Target, inhibitor of trypsin and Hageman factor-like protein from Ananas comosus: MSQCDKHDPSYHCPGKSYWPELVGAKPLDAKAVILSENPHVDNVVIAVYPAIAPPDFCCNRVYVWIDRPDGTVKFPPMID

Starting nanobody, numbered sequentially along the chain: QVQLQESGGGLVQPGGSLRLSCTASESISRLIMVGWYRQISGKERELVARIFIELGMTWYSDSVKGRFTITRDNTKNTVYLQMNSLKRGDTAVYYCNAFARVGGYISSIWGQGTQVTVSS

Co-folded model of the target and the binder:
Amino acid sequence: MSQCDKHDPSYHCPGKSYWPELVGAKPLDAKAVILSENPHVDNVVIAVYPAIAPPDFCCNRVYVWIDRPDGTVKFPPMID
Amino acid sequence: QVQLQESGGGLVQPGGSLRLSCTASESISRLIMVGWYRQISGKERELVARIFIELGMTWYSDSVKGRFTITRDNTKNTVYLQMNSLKRGDTAVYYCNAFARVGGYISSIWGQGTQVTVSS
Repeated sequence: MSQCDKHDPSYHCPGKSYWPELVGAKPLDAKAVILSENPHVDNVVIAVYPAIAPPDFCCNRVYVWIDRPDGTVKFPPMID
Repeated sequence: QVQLQESGGGLVQPGGSLRLSCTASESISRLIMVGWYRQISGKERELVARIFIELGMTWYSDSVKGRFTITRDNTKNTVYLQMNSLKRGDTAVYYCNAFARVGGYISSIWGQGTQVTVSS
């Protein structure tokens, strides 16, 4: 969690960065797709909305927001 | 390269309202997400509200949910933060942030910030 740089000096994260097609998917299925489609992503966080979002930005991290503990993806996943 | 300009900050009494504007130098339809962060003096910058441009979906932190509303106007290339029922704890510098796709990359773009002060 706290290993992400708060200030990525590149500001340019390589690869696919936005997955609007995953809204409504099962969260573990979404995680698998994200990991397969961008090899630079290694930290997919599944969290129930409206959990507090961290203030930092990490090219290797994607939040998968779900609507309830047994729910589906609520917002488009993106590098965050 | 997209630039962001915030406006609408100022001094307001507790219980009052302000509307912040974030105007992009290019069409906001090219942006993935626009969000508002704030930095309360002595604390780290925190996410307040965000809108996903393509789908129009919104997110709010618990501290502002029900009081703040984020909206967009594509014709004016502007995202707004309507802040109602303001409290002393909302005093902060408010920053607009956007994520844009540039040449196969995602870029994070920040405005310069606008001060909101809730007095008394």

All structures and binding effects are computational predictions, not experimental measurements.

## Trial 1: position 105

Our model suggests that p.Tyr105Ile, in the binder's CDR3, hinders recognition of the target. Neither the starting design nor the variant can be placed reliably on the target, so contacts cannot explain the difference. The starting design remains the template, the best design so far and the basis for the next trial.

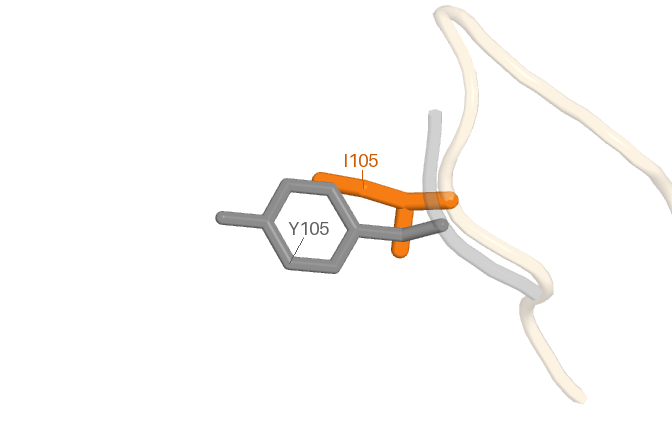
Close-up of p.Tyr105Ile with the old binder laid onto the new pose, the old side chain gray and the new one orange; target residues, otherwise blue, are too distant to be drawn. Each close-up shows one of several predicted models, with close polar atoms joined by dashes; a bond that most other predictions lack is treated as absent in the text.

## Trial 2: position 106

The p.Ile106Leu variant, set against the template, is predicted to be a much stronger binder. The previously uncertain complex becomes well defined: Leu106 in CDR3 forms a backbone-to-backbone hydrogen bond with target Cys13 and rests against target Ser17, Phe57 and Ile79. Because the two side chains are hydrophobic isomers, shape is the likely cause, with leucine branching farther from the backbone and perhaps letting the loop approach more closely. The mutation is carried forward.

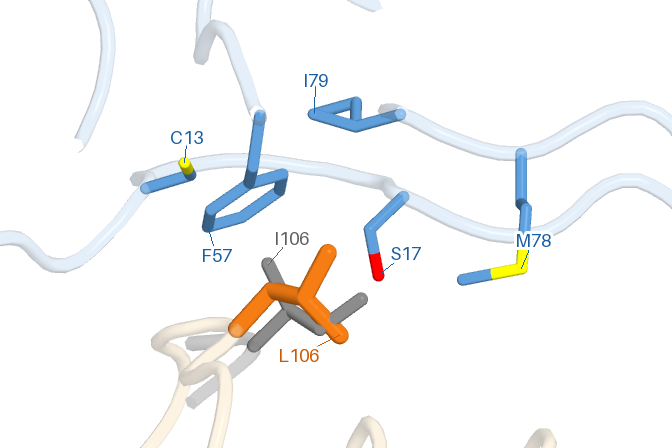
The p.Ile106Leu site with target Cys13, Ser17, Phe57, Met78 and Ile79.

## Trial 3: position 101

In the presence of p.Arg101Leu, modelled binding appears greatly diminished. Arg101 in CDR3 hydrogen-bonds to target Ser17 and the backbone of target Gly15, whereas leucine only grazes Ser17. This polar stretch probably needs a long side chain that can donate hydrogen bonds. Arginine is retained.

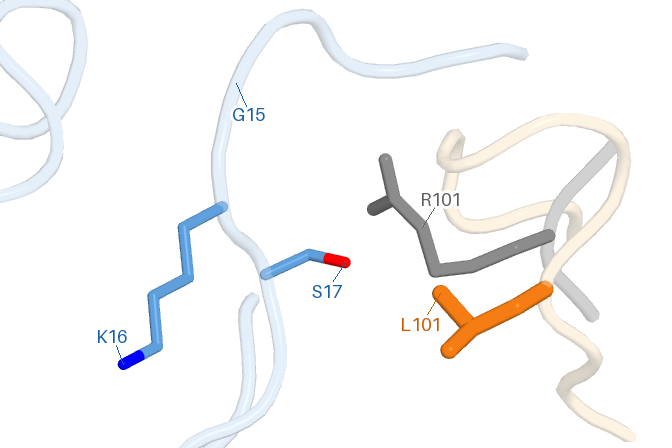
The p.Arg101Leu site with target Gly15, Lys16 and Ser17.

## Trial 4: position 99

Our model suggests that p.Phe99Leu severely hinders recognition. Phe99 in CDR3 lies against target Phe57 and Met78, and with leucine the binder has no dependable placement. Hydrophobicity alone seems insufficient here, and the shorter side chain may lack the necessary reach. The template is unchanged.

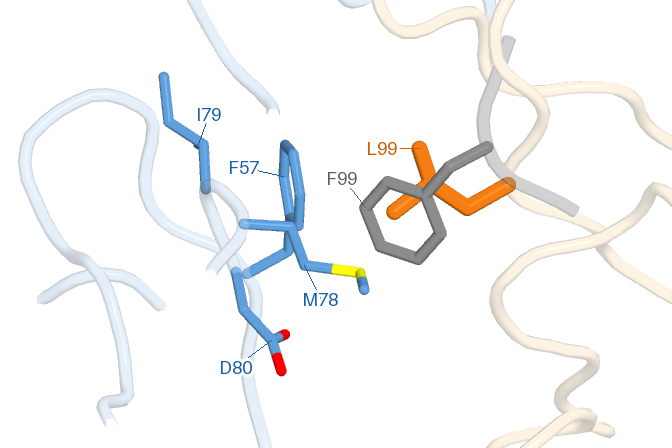
The p.Phe99Leu site with target Phe57, Met78, Ile79 and Asp80.

## Trial 5: position 59

Compared with the template, p.Trp59Asp is predicted to give a much weaker binder. Trp59 in CDR2 covers a largely aromatic patch of target Tyr49, Pro50, Trp65 and Phe75. Aspartate gains a hydrogen bond to Tyr49 but touches only Tyr49 and Phe75. Binder Met33 and Asp62 also lose contact with target Met78 and Pro50, respectively. A small charged group apparently cannot replace the broad indole ring, and tryptophan stays.

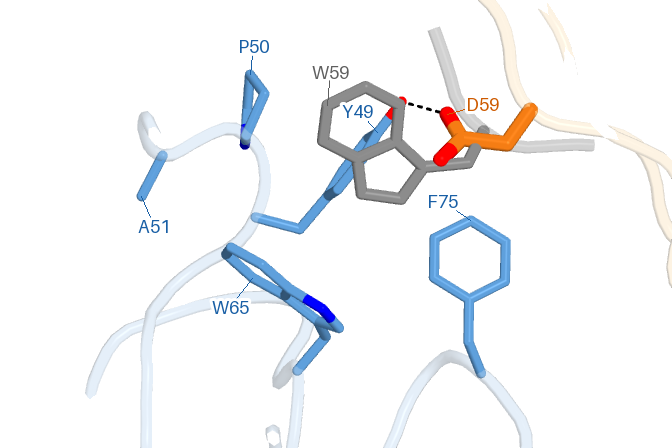
The p.Trp59Asp site with target Tyr49, Pro50, Trp65 and Phe75.

## Trial 6: position 105

With p.Tyr105Met, predicted binding appears essentially unaffected. Both side chains lie along target His12, Cys13 and Pro14, suggesting that a long, flexible nonpolar chain can stand in for the ring and that the hydroxyl is dispensable. The template keeps Tyr105.

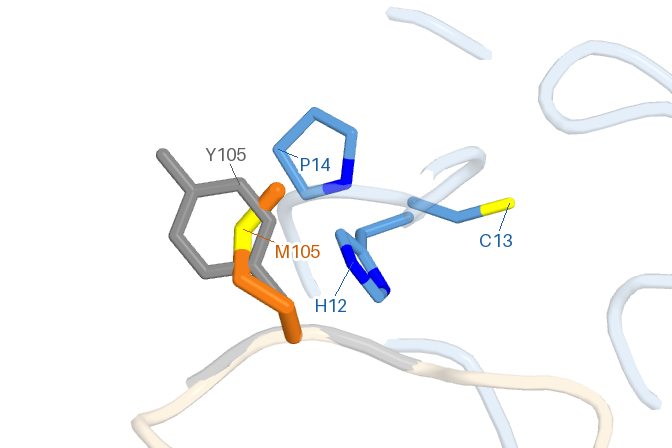
The p.Tyr105Met site with target His12, Cys13 and Pro14.

## Trial 7: positions 50 and 59

Our model suggests that p.Arg50Tyr/p.Trp59Ile strongly impairs recognition. In CDR2, Arg50 forms a salt bridge with target Asp80, while the neutral tyrosine finds no lasting partner. Binder Ile59 retains target Tyr49 and Phe75 but not Pro50 or Trp65. Elsewhere, target Tyr18 loses its hydrogen bond with binder Glu54 and meets binder Phe52, and binder Leu106 reaches target Met78. Either mutation could account for the decline, and neither is kept.

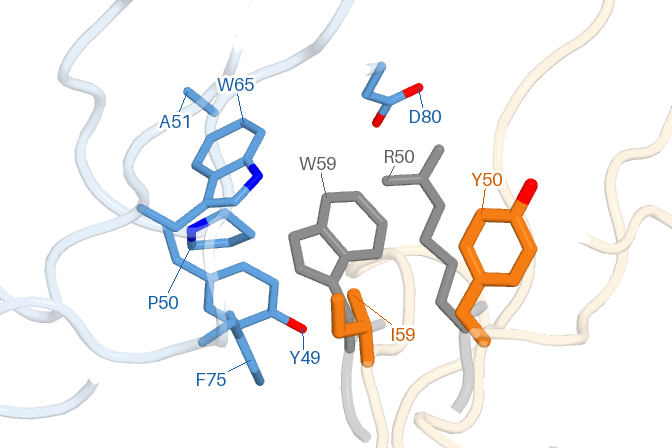
The p.Arg50Tyr/p.Trp59Ile sites with target Tyr49, Pro50, Trp65, Phe75 and Asp80.

## Trial 8: position 52

The p.Phe52Leu variant is expected to bind much more weakly than the template. Phe52 in CDR2 sits against target Phe75 and Pro76; leucine keeps Pro76 but exchanges Phe75 for target Tyr18. Binder Glu54 loses its hydrogen bond to that tyrosine, while binder Phe99 gains contact with target Asp80. The loss of aromatic pairing and of the hydrogen bond plausibly outweighs the new contacts. Phenylalanine is retained.

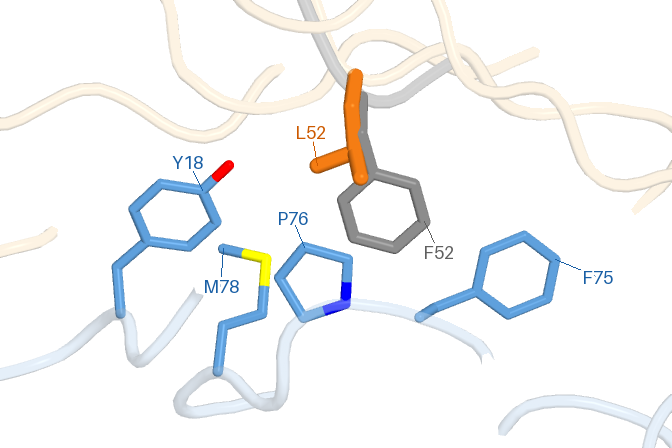
The p.Phe52Leu site with target Tyr18, Phe75, Pro76 and Met78.

## Trial 9: position 59

In the presence of p.Trp59Thr, computed binding appears sharply diminished. Threonine still meets target Tyr49 and Phe75 but gives up Pro50 and Trp65, and binder Asp62 also separates from target Pro50. Since threonine is uncharged, lost side-chain surface is a likelier common explanation than charge for the results at this position. The template is unchanged.

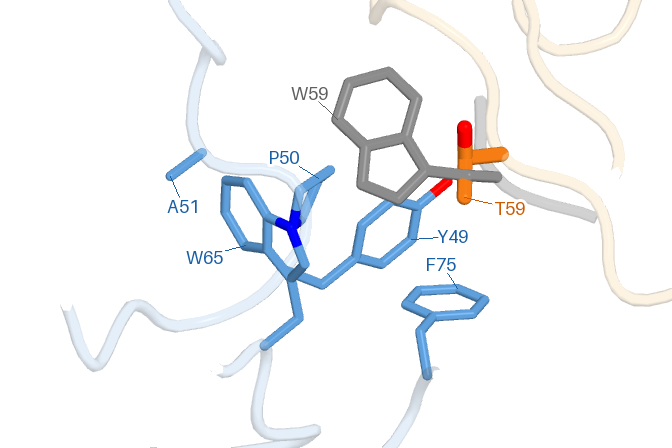
The p.Trp59Thr site with target Tyr49, Pro50, Trp65 and Phe75.

## Trial 10: positions 29 and 99

Our model suggests that p.Ser29Leu/p.Phe99Lys enhances recognition. Position 29 in CDR1 makes no persistent target contact with either side chain. Binder Lys99 preserves the contacts of phenylalanine with target Phe57 and Met78, presumably through its long aliphatic stem, and its charge may complement nearby target Asp80, although no salt bridge is seen. Binder Leu106 gains target Met78, while binder Trp59 loses target Pro50. These shifts do not clearly explain the gain, which cannot be assigned to either mutation alone. Both enter the template.

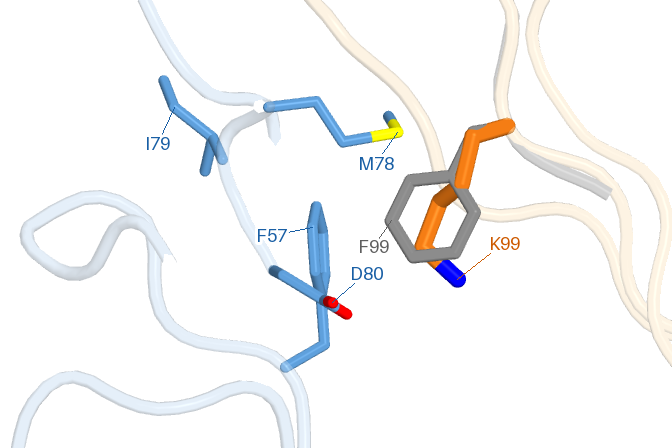
The p.Phe99Lys site with target Phe57, Met78, Ile79 and Asp80.

## Trial 11: positions 105 and 106

Set against the new template, p.Tyr105Thr/p.Leu106Phe is predicted to give a far weaker binder. Binder Thr105 touches and hydrogen-bonds to target His12 but no longer covers Cys13 and Pro14. Binder Phe106 keeps the backbone hydrogen bond and neighbours of leucine and adds packing against target Cys13. Binder Trp59 regains target Pro50, but the bond from binder Glu54 to target Tyr18 disappears. Too little reach at 105 or too much bulk at 106 could be responsible. Neither mutation is adopted.

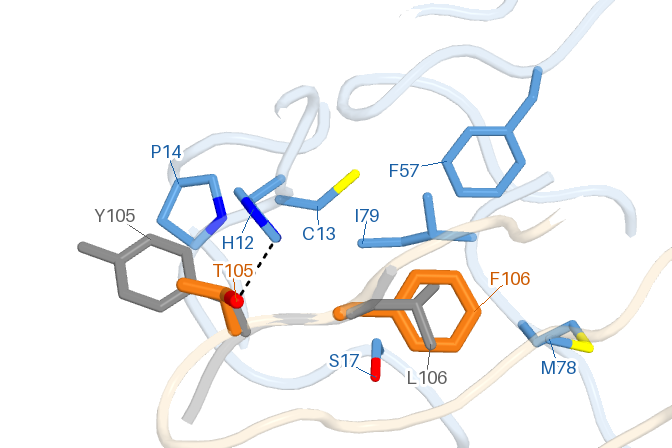
The p.Tyr105Thr/p.Leu106Phe sites with target His12, Cys13, Pro14, Ser17, Phe57, Met78 and Ile79.

## Trial 12: positions 99 and 104

With p.Lys99Val/p.Gly104Ala, modelled binding appears greatly reduced. In the template's CDR3, Lys99 lies against target Phe57 and Met78, and Gly104 lightly brushes target Cys13 and Gly15. The variant's placement is too uncertain to compare contacts. Valine may be too short, or the loop may need the backbone freedom of glycine. The template stands.

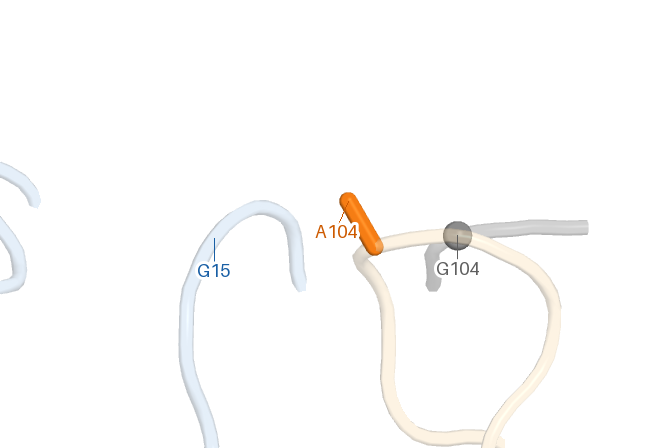
The p.Gly104Ala site with target Gly15, the variant laid onto the earlier design's pose.

## Trial 13: position 59

Our model suggests that p.Trp59Asp, now in the template carrying Leu29 and Lys99, hinders recognition. Aspartate hydrogen-bonds to target Tyr49 and stays against Tyr49 and Phe75, but lacks the contacts of tryptophan with target Ala53 and Trp65. Binder Met33 and Leu106 leave target Met78, and binder Glu54 loses its bond to target Tyr18, suggesting that the indole helps seat the wider interface. Tryptophan is retained.

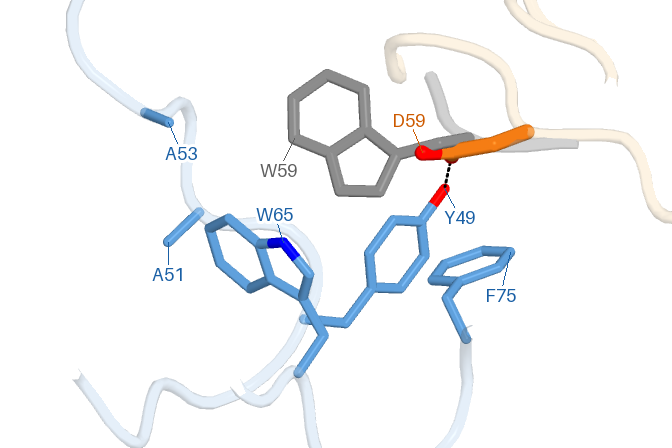
The p.Trp59Asp site with target Tyr49, Ala53, Trp65 and Phe75.

## Trial 14: position 105

The p.Tyr105Met variant, set against the current template, is predicted to be a roughly equivalent binder. Methionine again matches the contacts of tyrosine with target His12, Cys13 and Pro14, so the tolerance holds in both backgrounds. The mutation is not carried forward.

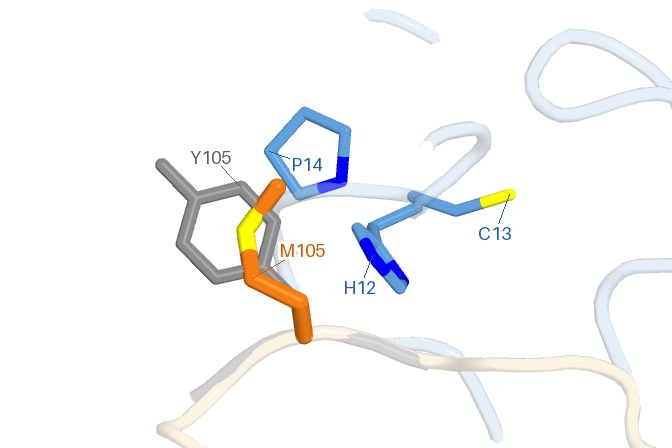
The p.Tyr105Met site beside target His12, Cys13 and Pro14.

## Trial 15: position 106

In the presence of p.Leu106Asp, predicted binding appears severely diminished. Binder Leu106 nestles among target Ser17, Phe57, Met78 and Ile79, with its backbone bonded to target Cys13. With aspartate, no reliable complex emerges, probably because burying a carboxylate in this mostly nonpolar site is costly. Leucine stays.

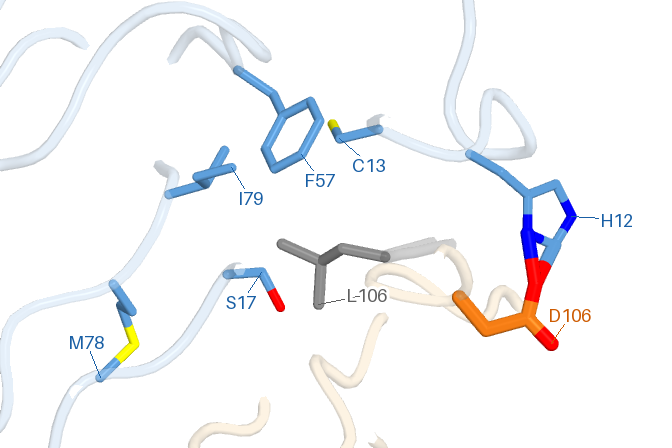
The p.Leu106Asp site with target Cys13, Ser17, Phe57, Met78 and Ile79.

## Trial 16: position 32

Our model suggests that p.Ile32Ala greatly hinders recognition. Ile32 in CDR1 bridges target Tyr18 and Met78, whereas alanine scarcely reaches Met78. Hydrogen bonds also vanish between binder Arg45 and target His7, and between binder Arg101 and target Gly15 and Ser17. The bulk of isoleucine may therefore both fill the interface and help position CDR3. The template is unchanged.

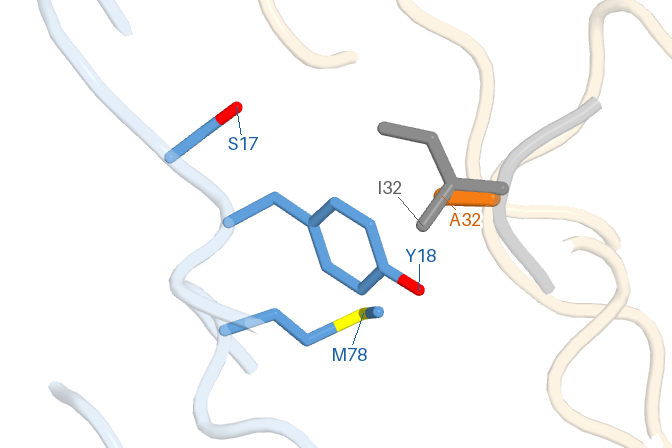
The p.Ile32Ala site with target Ser17, Tyr18 and Met78.

## Trial 17: position 105

The p.Tyr105Ile variant is expected to be a weaker binder than the template. Isoleucine keeps target His12 but loses Cys13 and Pro14, and the hydrogen bond from binder Arg45 to target His7 is absent. Like threonine, isoleucine branches at the beta carbon, and it seems unable to extend along this segment as tyrosine and methionine do. Tyrosine is retained.

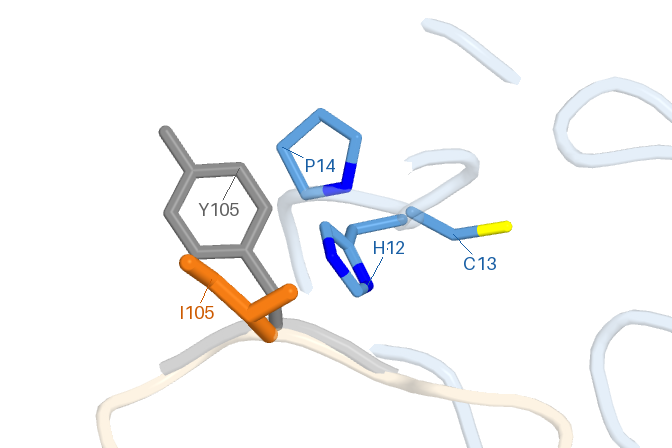
The p.Tyr105Ile site with target His12, Cys13 and Pro14.

## Trial 18: position 33

With p.Met33Ala, computed binding appears enhanced. Ala33 in CDR1 still touches target Met78 despite its smaller size. Binder Arg50 now also meets Met78, and binder Met57 reaches target Val23, while binder Leu106 loses target Met78 and binder Arg45 loses its bond to target His7. Trimming the side chain may give the target's methionine room to settle against the binder. The mutation joins the template.

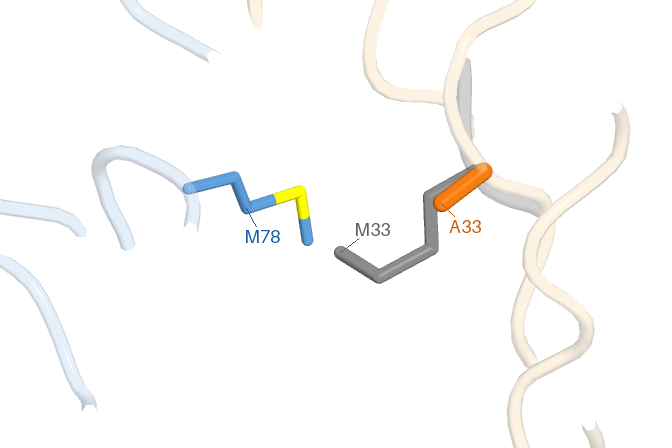
The p.Met33Ala site with target Met78.

## Trial 19: position 59

Our model suggests that p.Trp59Asp, in the template carrying Ala33, strongly hinders recognition. Aspartate again keeps target Tyr49 and Phe75 and hydrogen-bonds to the former, at the expense of target Ala53 and Trp65. Binder Leu47 parts from target Ala53, and binder Arg50 from target Met78. The added polar bond seems poor compensation for the lost nonpolar surface, and tryptophan is kept.

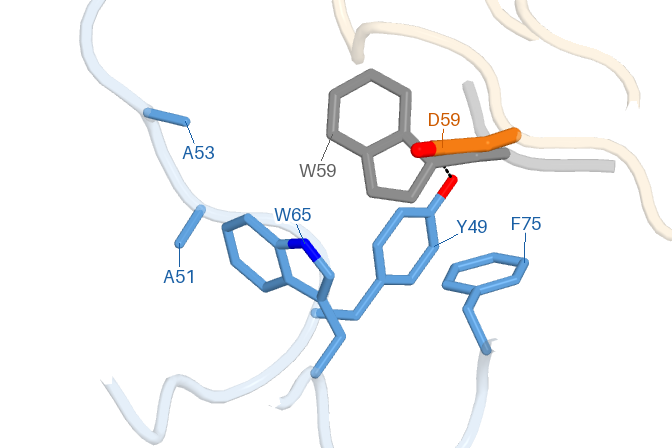
The p.Trp59Asp site beside target Tyr49, Ala53, Trp65 and Phe75.

## Final design

The best design carries p.Ser29Leu/p.Met33Ala/p.Phe99Lys/p.Ile106Leu. It has a confidently modelled interface and is predicted to bind far better than the starting nanobody.

Final sequence: QVQLQESGGGLVQPGGSLRLSCTASESILRLIAVGWYRQISGKERELVARIFIELGMTWYSDSVKGRFTITRDNTKNTVYLQMNSLKRGDTAVYYCNAKARVGGYLSSIWGQGTQVTVSS

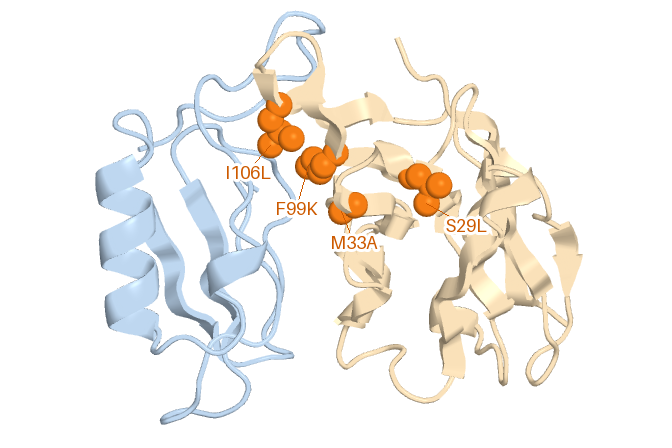
The whole final complex, with the target pale blue, the binder pale orange and side chains that differ from the start as orange spheres.

## What the predictions favor

In CDR3, the predictions favor leucine at 106, with its side chain against target Ser17, Phe57 and Ile79 and its backbone paired with target Cys13. Position 105 suits tyrosine or methionine, long enough to follow target His12 through Pro14, and position 101 suits arginine, which hydrogen-bonds to target Gly15 and Ser17. Position 99 appears to need the reach of phenylalanine or lysine toward target Phe57 and Met78, although lysine is assessed only alongside binder Leu29.

In CDR2, they favor aromatic rings: tryptophan at 59 across target Tyr49, Trp65 and Phe75, and phenylalanine at 52 against target Phe75 and Pro76. The salt bridge from binder Arg50 to target Asp80 seems worth preserving, though its contribution is not isolated. In CDR1, the preferred arrangement around target Met78 is a bulky isoleucine at 32 beside a small alanine at 33.

The predictions disfavor smaller side chains at binder positions 32 and 59, leucine at 52, 99 or 101, beta-branched residues at 105 or 106, and aspartate at 106. Overall, they favor nonpolar side chains of the fitting length and shape, and a new hydrogen bond does not make up for their loss in these trials.